The target is a SnoaL-like domain protein from Mycobacteriales: MSSAPFADELLATVQASPAAVGAHDKDTWVGLFATYGQVNDPVGSRPHIGESAIGKFYDTFIAPNTIVFDVENDVVAGMSVLRDLTIHTTMSTGVTMHIPMHLRYDVVEDGRPRPSRSTGYSPTGNYAP

The starting design is a 63-residue minibinder: DPVKAFLRKYLAFVYEDDEINSITFDVERKDDGTSTITATLEVTDKNGEVREETFVFTFYEDN

Predicted complex (target, then binder):
């Protein structure tokens, strides 16, 4: 009755995000988040809190594009999952961008393990390496 | 340019609580096929204070 079964649930809940995005399933994608969950992408920007704001994020950046997640690693750290990935974003023009990025999911118990926050460390940040 | 159009939309969303006064793009394409776009923004916050923001966006394109 250890953390191992819970770790599998943490991984499963964050893996549902790429599947919902790839399926263009807004209701499923928005519904993955805990009540008053948030998207913070890029890190340092104003977070998008709650179903309405998360839905606006989806309509703006996910819905118009075809996005394929190329996940290199998911690493469980307590109640968080750290993801190293490249997203392959094809715009309506047919142009595809390949964007290396990192995601952090913070997870809470809200009837079941659900992301309470998704934080994107994208190349649009203010810091140079 | 579709990438610049994407970035304008992205930055408008990121800075929706500010007034974006200008965005200037500088594009560098490297020999290895990667591209770097540096966006320099001038924004005015809700207190009337002006600041400069710099974003660096690195990506590569298929073929």
């Amino acid at each position: 009755m250890s953390s191992a079964p819970f770790a599998d649930e943490l991984l499963a809940t964050v893996q549902a995000s790429p599947a919902a995005v790839g399926a263009h399933d807004k209701d499923t994608w928005v519904g993955l988040f805990a009540t008053y969950g948030q998207v913070n992408d890029p890190v340092g920007s104003r977070p998008h809190i709650g179903e309405s704001a998360i839905g606006k994020f989806y309509d703006t950046f996910i819905a118009p594009n075809t996005i394929v997640f190329d996940v290199e690693n998911d690493v469980v750290a307590g109640m968080s999952v750290l993801r190293d990935l490249t997203i392959h974003t094809t715009m309506s023009t047919g142009v595809t961008m390949h964007i290396p990025m990192h995601l952090r999911y913070d997870v809470v118990e809200d009837g079941r393990p659900r992301p309470s926050r998704s934080t994107g460390y994208s190349p649009t940040g203010n810091y140079a390496p | 340019d579709p990438v610049k159009a994407f970035l304008r939309k992205y930055l408008a969303f990121v800075y929706e609580d500010d007034e974006i006064n200008s965005i200037t793009f500088d594009v560098e394409r490297k020999d290895d096929g990667t591209s770097t776009i540096t966006a320099t923004l001038e924004v005015t916050d809700k207190n009337g204070e002006v600041r400069e923001e710099t974003f660096v966006f690195t990506f590569y394109e298929d073929n």

The target offers a strand carrying M97 and H98, a loop from D41 to H48, and a helix bearing K56, F57, T60 and F61. The binder meets them with its first helix, the following loop and its third strand. Every structure and binding effect here is a computed prediction, not a measurement. Replacements are always in the binder, and the parent is the best design so far.

On the binder's strands, K30 has no steady contact, F55 touches target N126, and Y60 pairs its backbone with target H98. Is predicted binding preserved, improved, or reduced following K30N/F55Y/Y60W?

Result: Preserved, so the parent stays. W60 keeps the pairing and reaches target T86 and P100, while Y55 shifts to target P42. Contacts lost by binder P2 and V14 may offset this.

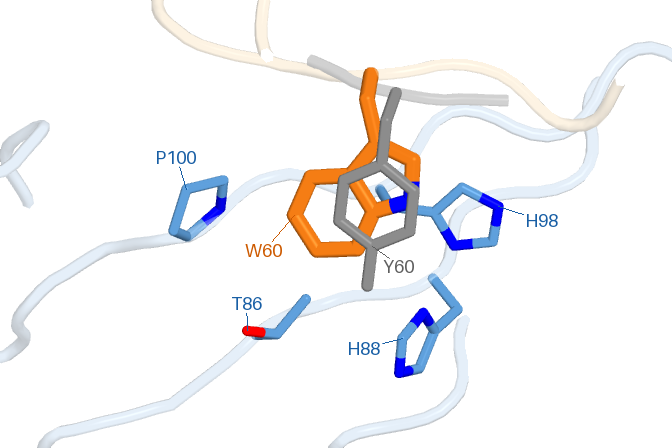
Y60W beside target T86, H98 and P100, with the old side chain gray, the new one orange and the target blue. The close-ups each come from a single predicted structure, whose polar contacts are dashed; the discussion ignores those that don't recur across predictions.

Helix residue F6 rests on target M91 and M97, loop residue E16 forms a salt bridge with target K56, and strand residue T54 grazes target N126. Does F6V/E16D/T54Q leave binding intact in the model?

Result: No, it impairs predicted binding, and no reliable pose emerges. The shorter side chains at 6 and 16 may fall short of their partners.

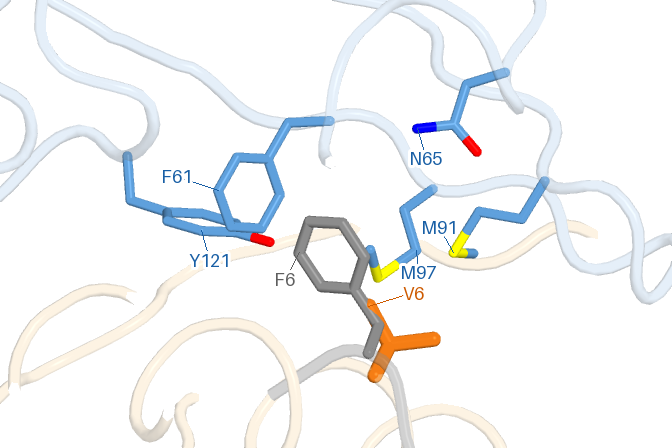
F6V near target F61, M91 and M97.

In the helix, Y10 hydrogen-bonds to target D41 and touches P42 and F61, while F13 nestles among target H48, K56, F57 and F61. Does Y10A/F13T/F55Y gain or lose predicted affinity compared with the parent?

Result: It loses affinity, and its placement is uncertain. Since F55Y was tolerated earlier, removing the helix's aromatic rings is the likelier cause.

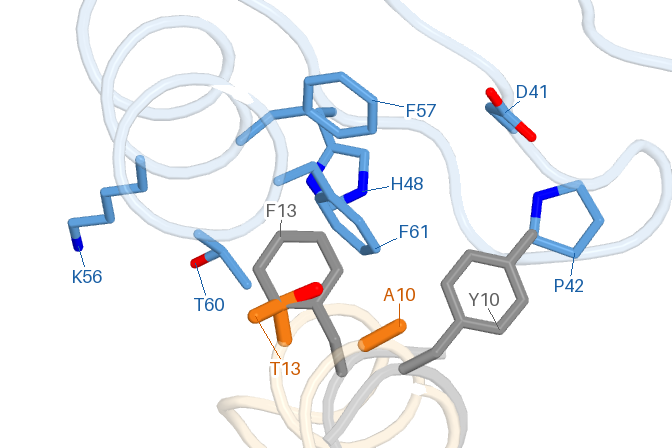
F13T and Y10A near target D41, P42, H48, F57 and F61.

Loop residue D17 pairs with the charge of target R46, and F59 and Y60 lie along target M97 and H98. After D17T/F59M/Y60I, how well is this binder expected to bind?

Result: Probably far less well than before, with no dependable pose. A charge and both rings disappear together, so the blame cannot be divided.

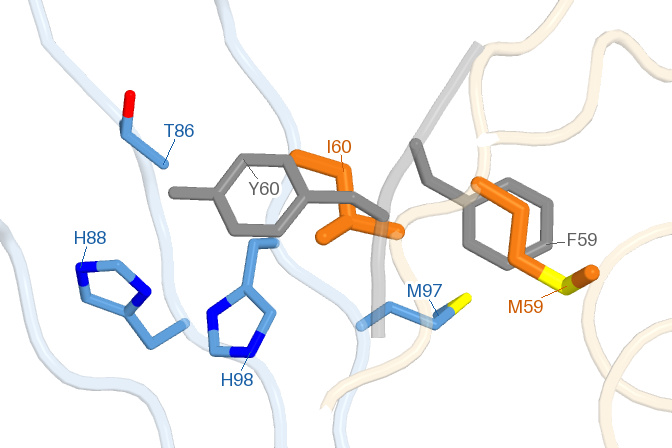
Y60I and F59M, laid onto the parent's pose, near target M97 and H98.

Take F6 by itself, lying against the target's M91 and M97. Is F6L a neutral change as far as predicted binding goes?

Result: No, it's detrimental, and the model cannot settle on a pose. Leucine is still hydrophobic, so this patch apparently needs the size or flat face of the ring.

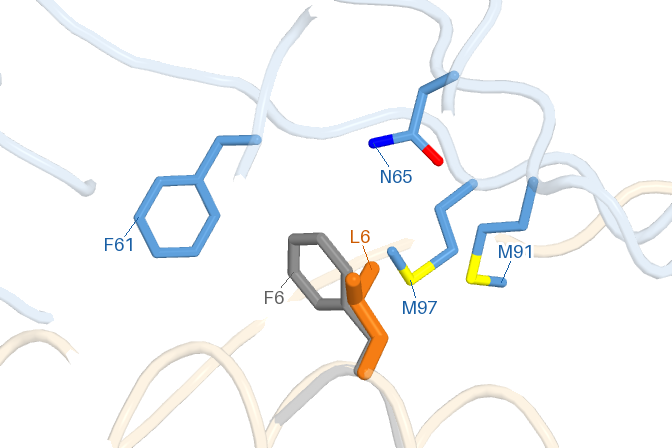
F6L near target F61, M91 and M97.

Return to the strand, where F55 meets target N126 and Y60 meets target H98. Does F55A/Y60F confer improved recognition of the target in the model?

Result: No, predicted recognition worsens, and the pose is unreliable. Position 60 loses only a hydroxyl, making the lost ring at 55 a plausible but unproven cause.

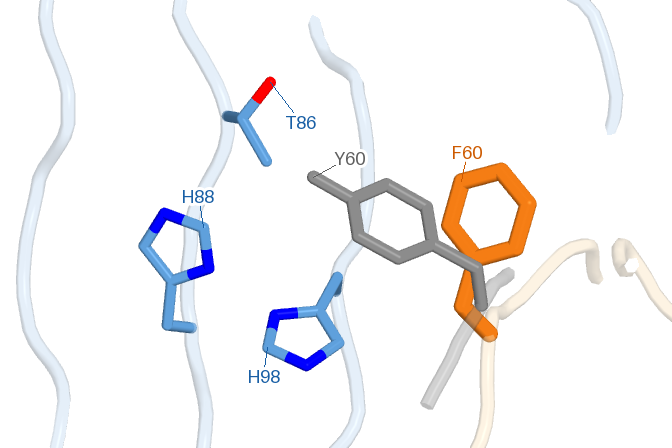
Y60F near target T86, H88 and H98.

Those same neighbors of target N126 and H98 can also grow. Is predicted binding preserved, improved, or reduced following F55Y/Y60W?

Result: Preserved, and the parent is unchanged. Again W60 spreads over target T86, H98 and P100, and Y55 meets P42. Matching the first mutant's outcome suggests that K30N mattered little.

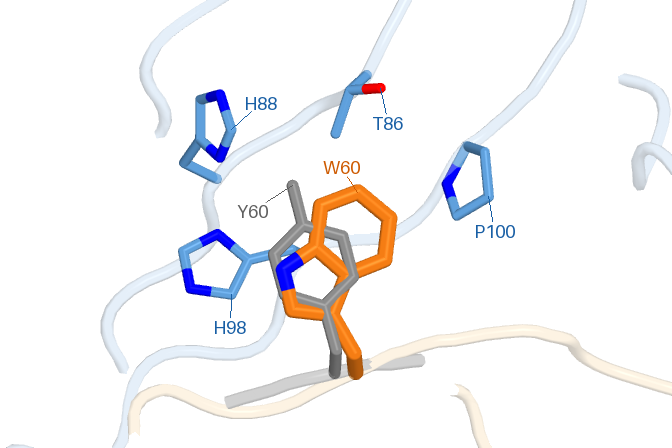
Y60W against target T86, H98 and P100.

F6 covers the target's methionines, helix residue Y15 has no steady partner, and F55 touches target N126. Does F6M/Y15D/F55L leave binding intact in the model?

Result: No, predicted binding falls sharply, without a trustworthy pose. This fits a need for the ring at 6, although the other replacements may contribute.

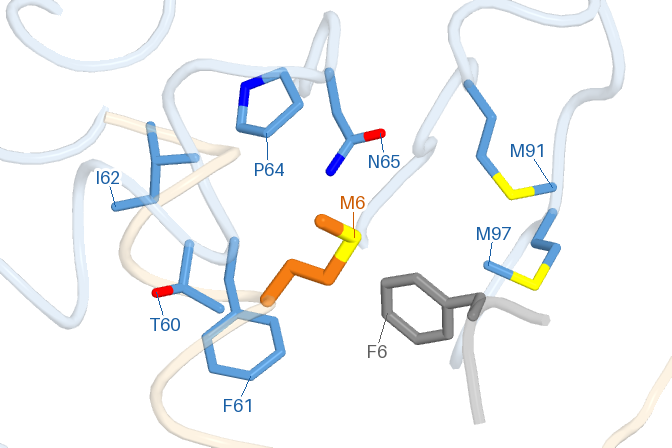
F6M, laid onto the parent's pose, near target F61, M91 and M97.

Y10 hydrogen-bonds to target D41, V14 leans on target P42 from the next helical turn, and Y60 pairs with target H98. Does Y10K/V14N/Y60W gain or lose predicted affinity?

Result: It gains affinity and becomes the parent. K10 forms a salt bridge with target D41 while still lying against P42 and F61. N14 hydrogen-bonds to target S45, H48 and the backbone of D41, and W60 adds target P100. Earlier W60 mutants were neutral, so the polar pair probably matters most, though neither is tested alone.

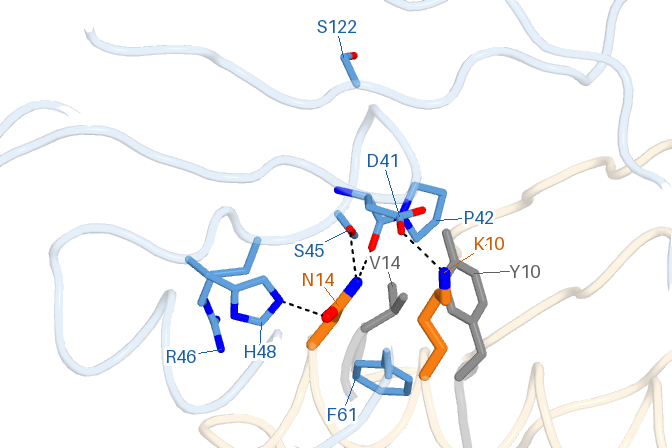
Y10K and V14N beside target D41, P42, S45 and H48.

Now K10 pairs with target D41, K30 remains free, and F55 lies on target P42, G44 and S45. After K10P/K30Q/F55V, how well is this binder expected to bind?

Result: Probably far less well, and no convincing pose is found. Proline removes the charge and likely distorts the middle of the helix, while valine offers the target loop less surface.

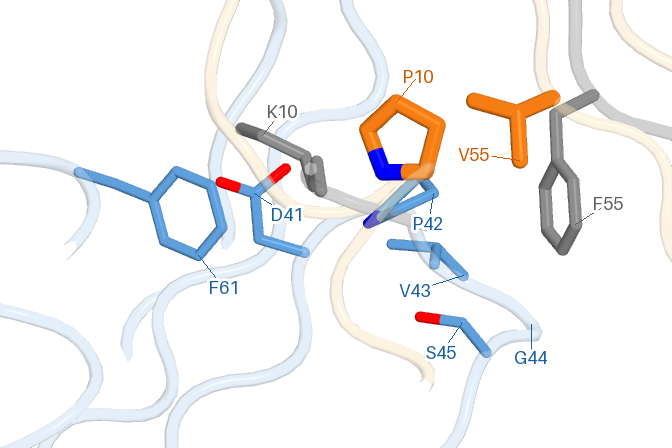
K10P and F55V, laid onto the parent's pose, near target D41, P42 and S45.

K10 and N14 hold the target's D41 loop, and strand residue E53 brushes target G44. Is K10R/N14V/E53V neutral for predicted binding?

Result: No, it's detrimental. R10 keeps the salt bridge but leaves target P42, V14 only skims target S45, and V53 has no steady partner. The loss of asparagine's hydrogen bonds is a likely cost.

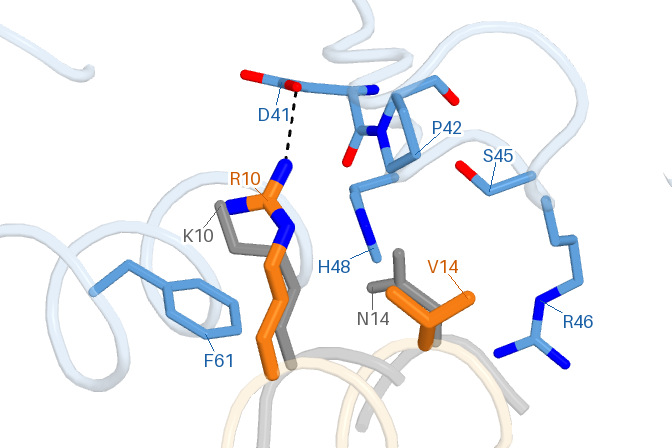
K10R and N14V near target D41, P42, S45 and H48.

R51, on the third strand, makes no lasting contact with the target. Does R51F confer improved recognition in the model?

Result: Yes, predicted recognition improves, giving a new parent. F51 only grazes target R46, which gains a contact with binder Y15 but loses its salt bridge to binder D17. The contacts explain little; removing a positive charge near R46 may help.

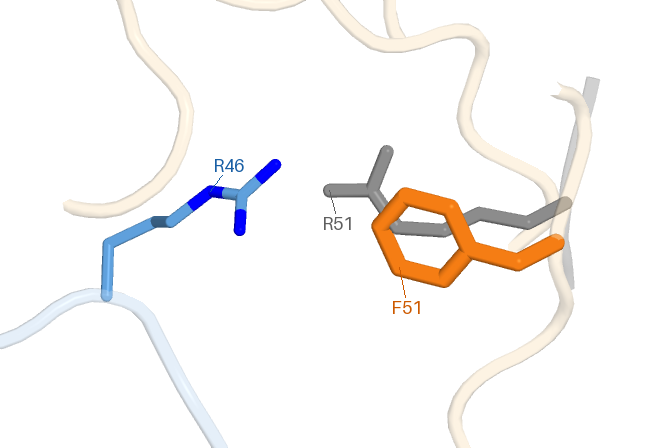
R51F near target R46.

K10 faces the acidic target D41, and strand residue T58 touches target P100. Is predicted binding preserved, improved, or reduced following K10E/T58A?

Result: Reduced. A58 still reaches P100, but E10 sets a negative charge beside D41, so repulsion is the natural suspect.

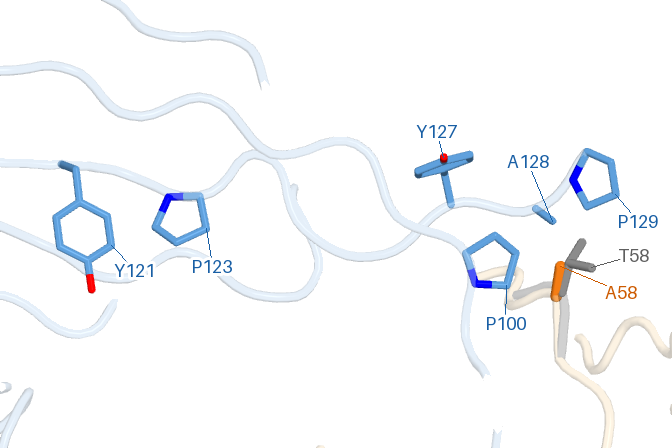
T58A near target P100, Y121 and P123.

Along the third strand, F51 skims target R46, F57 rests on target P42, and E61 brushes target T96 and H98. Does F51L/F57E/E61L leave binding intact in the model?

Result: No, it impairs predicted binding. L51 has no steady partner, E57 hydrogen-bonds to target S122, and L61 meets target M97. Binder Y15 loses target S45 and R46. The new contacts seemingly cannot repay the lost rings.

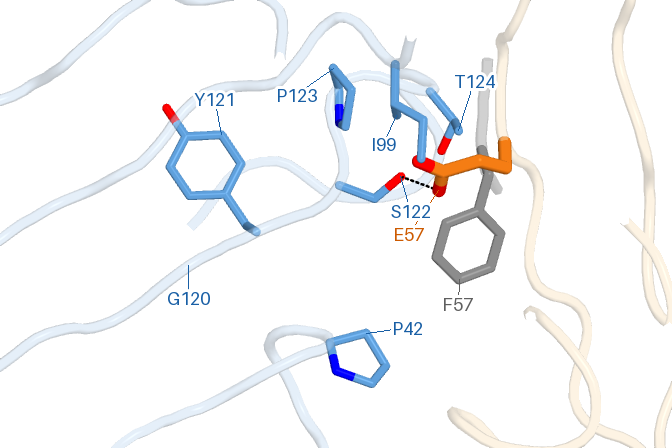
F57E near target P42, I99 and S122.

Helix residue K9 hydrogen-bonds to the backbone of target T60 and touches F61, K10 pairs with target D41, and F51 borders target R46. Does K9R/K10Y/F51R gain or lose predicted affinity?

Result: It loses a great deal. R9 keeps its hydrogen bond but leaves target F61, Y10 trades the salt bridge for hydrogen bonds, and binder E16 loses target K56. Reversing earlier replacements at 10 and 51 probably contributes.

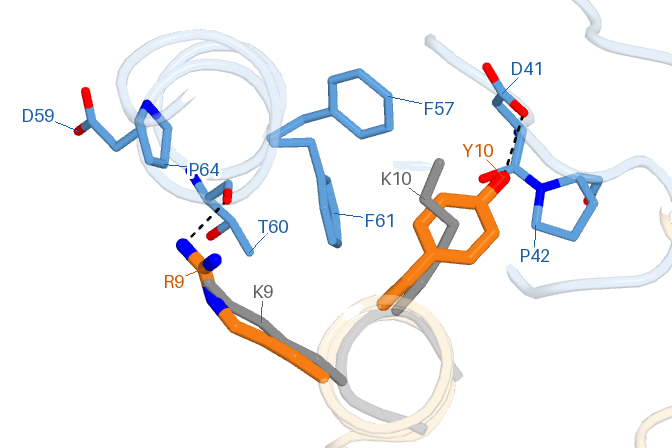
K10Y and K9R near target D41, P42, T60 and F61.

N14 hydrogen-bonds into the target loop, while D62, just past the third strand, bonds to target H98 and the backbone of T96. After N14T/D62N, how well is this binder expected to bind?

Result: Probably far less well. T14 touches target R46 and H48 but makes none of asparagine's hydrogen bonds, and N62 keeps H98 but loses T96. Being polar is apparently not enough at 14, though N62 may share the blame.

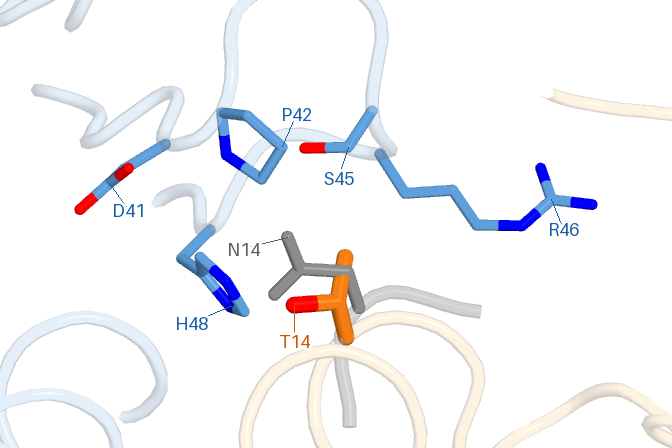
N14T near target D41, S45, R46 and H48.

At the end of the helix, Y15 now lies across target S45 and R46. Is Y15H neutral for predicted binding?

Result: No, it's detrimental. H15 makes no steady contact, and binder K10 and F55 lose some of their hold on the same loop. Tyrosine's larger ring seems to help seat this region.

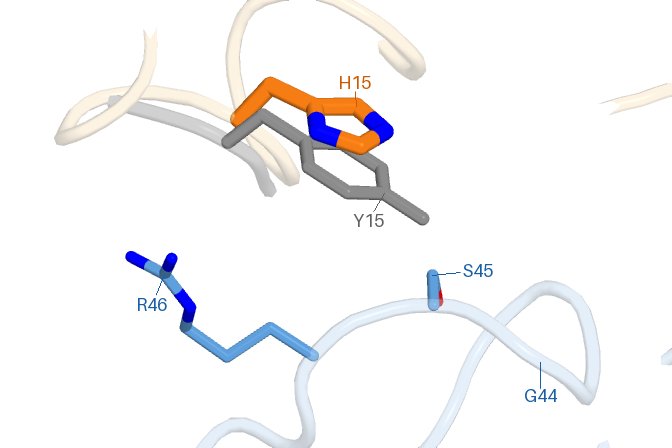
Y15H near target G44, S45 and R46.

V3, early in the helix, touches target M97, and E61 lightly contacts target T96 and H98. Does V3P/E61L confer improved recognition in the model?

Result: Yes, predicted recognition improves, and this becomes the parent. P3 only grazes M97, but L61 settles against it, and binder F6 reaches target I99. Leucine plausibly suits methionine better than glutamate does, and proline is often comfortable at a helix's start. Neither is isolated, and E61L also appeared in a losing mutant.

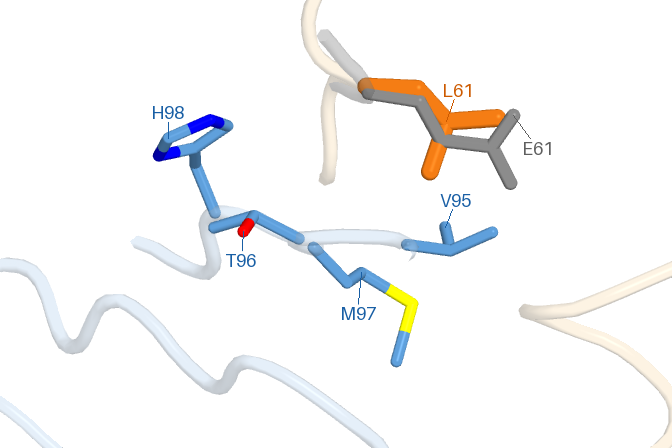
E61L beside target V95, T96, M97 and H98.

Loop residue D18 forms a salt bridge with target R46, and F55 covers target P42, G44 and S45. Is predicted binding preserved, improved, or reduced following D18Y/F55Y?

Result: Reduced. Y18 scarcely reaches R46, Y55 retains only P42, and binder Y15 loses R46. F55Y was tolerated in an earlier parent, so the missing salt bridge may matter more.

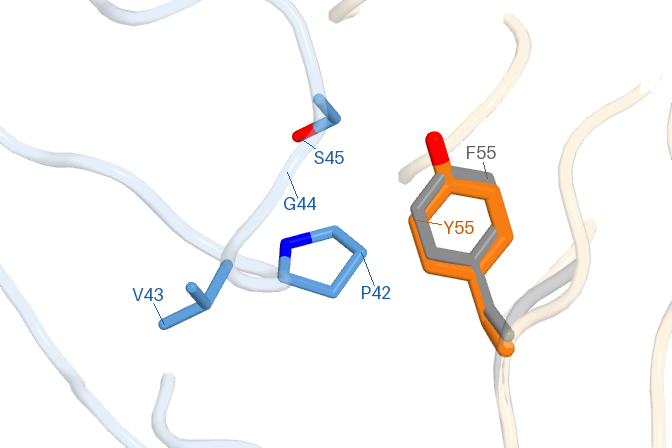
F55Y near target P42, G44 and S45.

The best design carries V3P/Y10K/V14N/R51F/Y60W/E61L and is predicted to bind far better than the start, with a confidently modelled interface: DPPKAFLRKKLAFNYEDDEINSITFDVERKDDGTSTITATLEVTDKNGEVFEETFVFTFWLDN

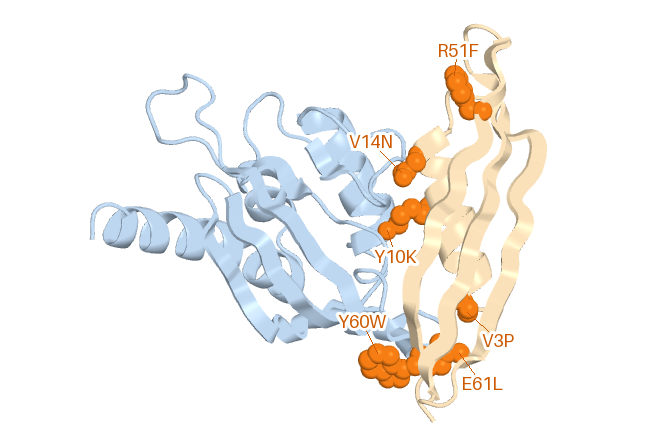
The final complex, with the target pale blue, the binder pale orange and side chains that differ from the start as orange spheres.

So what does this target want? Around its M97 and I99, the predictions favor hydrophobic cover: phenylalanine at binder position 6, supported by F57, F59 and L61. They favor pairing with its strand at H98, where binder W60 adds a broad ring and D62 a hydrogen bond. Against its helix, they keep binder F13, with K9 bonding to target T60 and E16 to target K56.

At the target's loop, the predictions favor precise polar partners: lysine at binder position 10 for D41, asparagine at 14 for S45, H48 and the backbone, and aspartate at 18 for R46. Binder Y15 and F55 cover that loop, and phenylalanine is preferred to arginine at 51.

They disfavor shrinking the interface rings, placing an acid beside target D41, putting proline in mid-helix, and giving up the hydrogen bonds of binder N14. The evidence is clearest at positions 6, 15 and 51, where single replacements are tested; the rest is inferred from combinations and modelled contacts.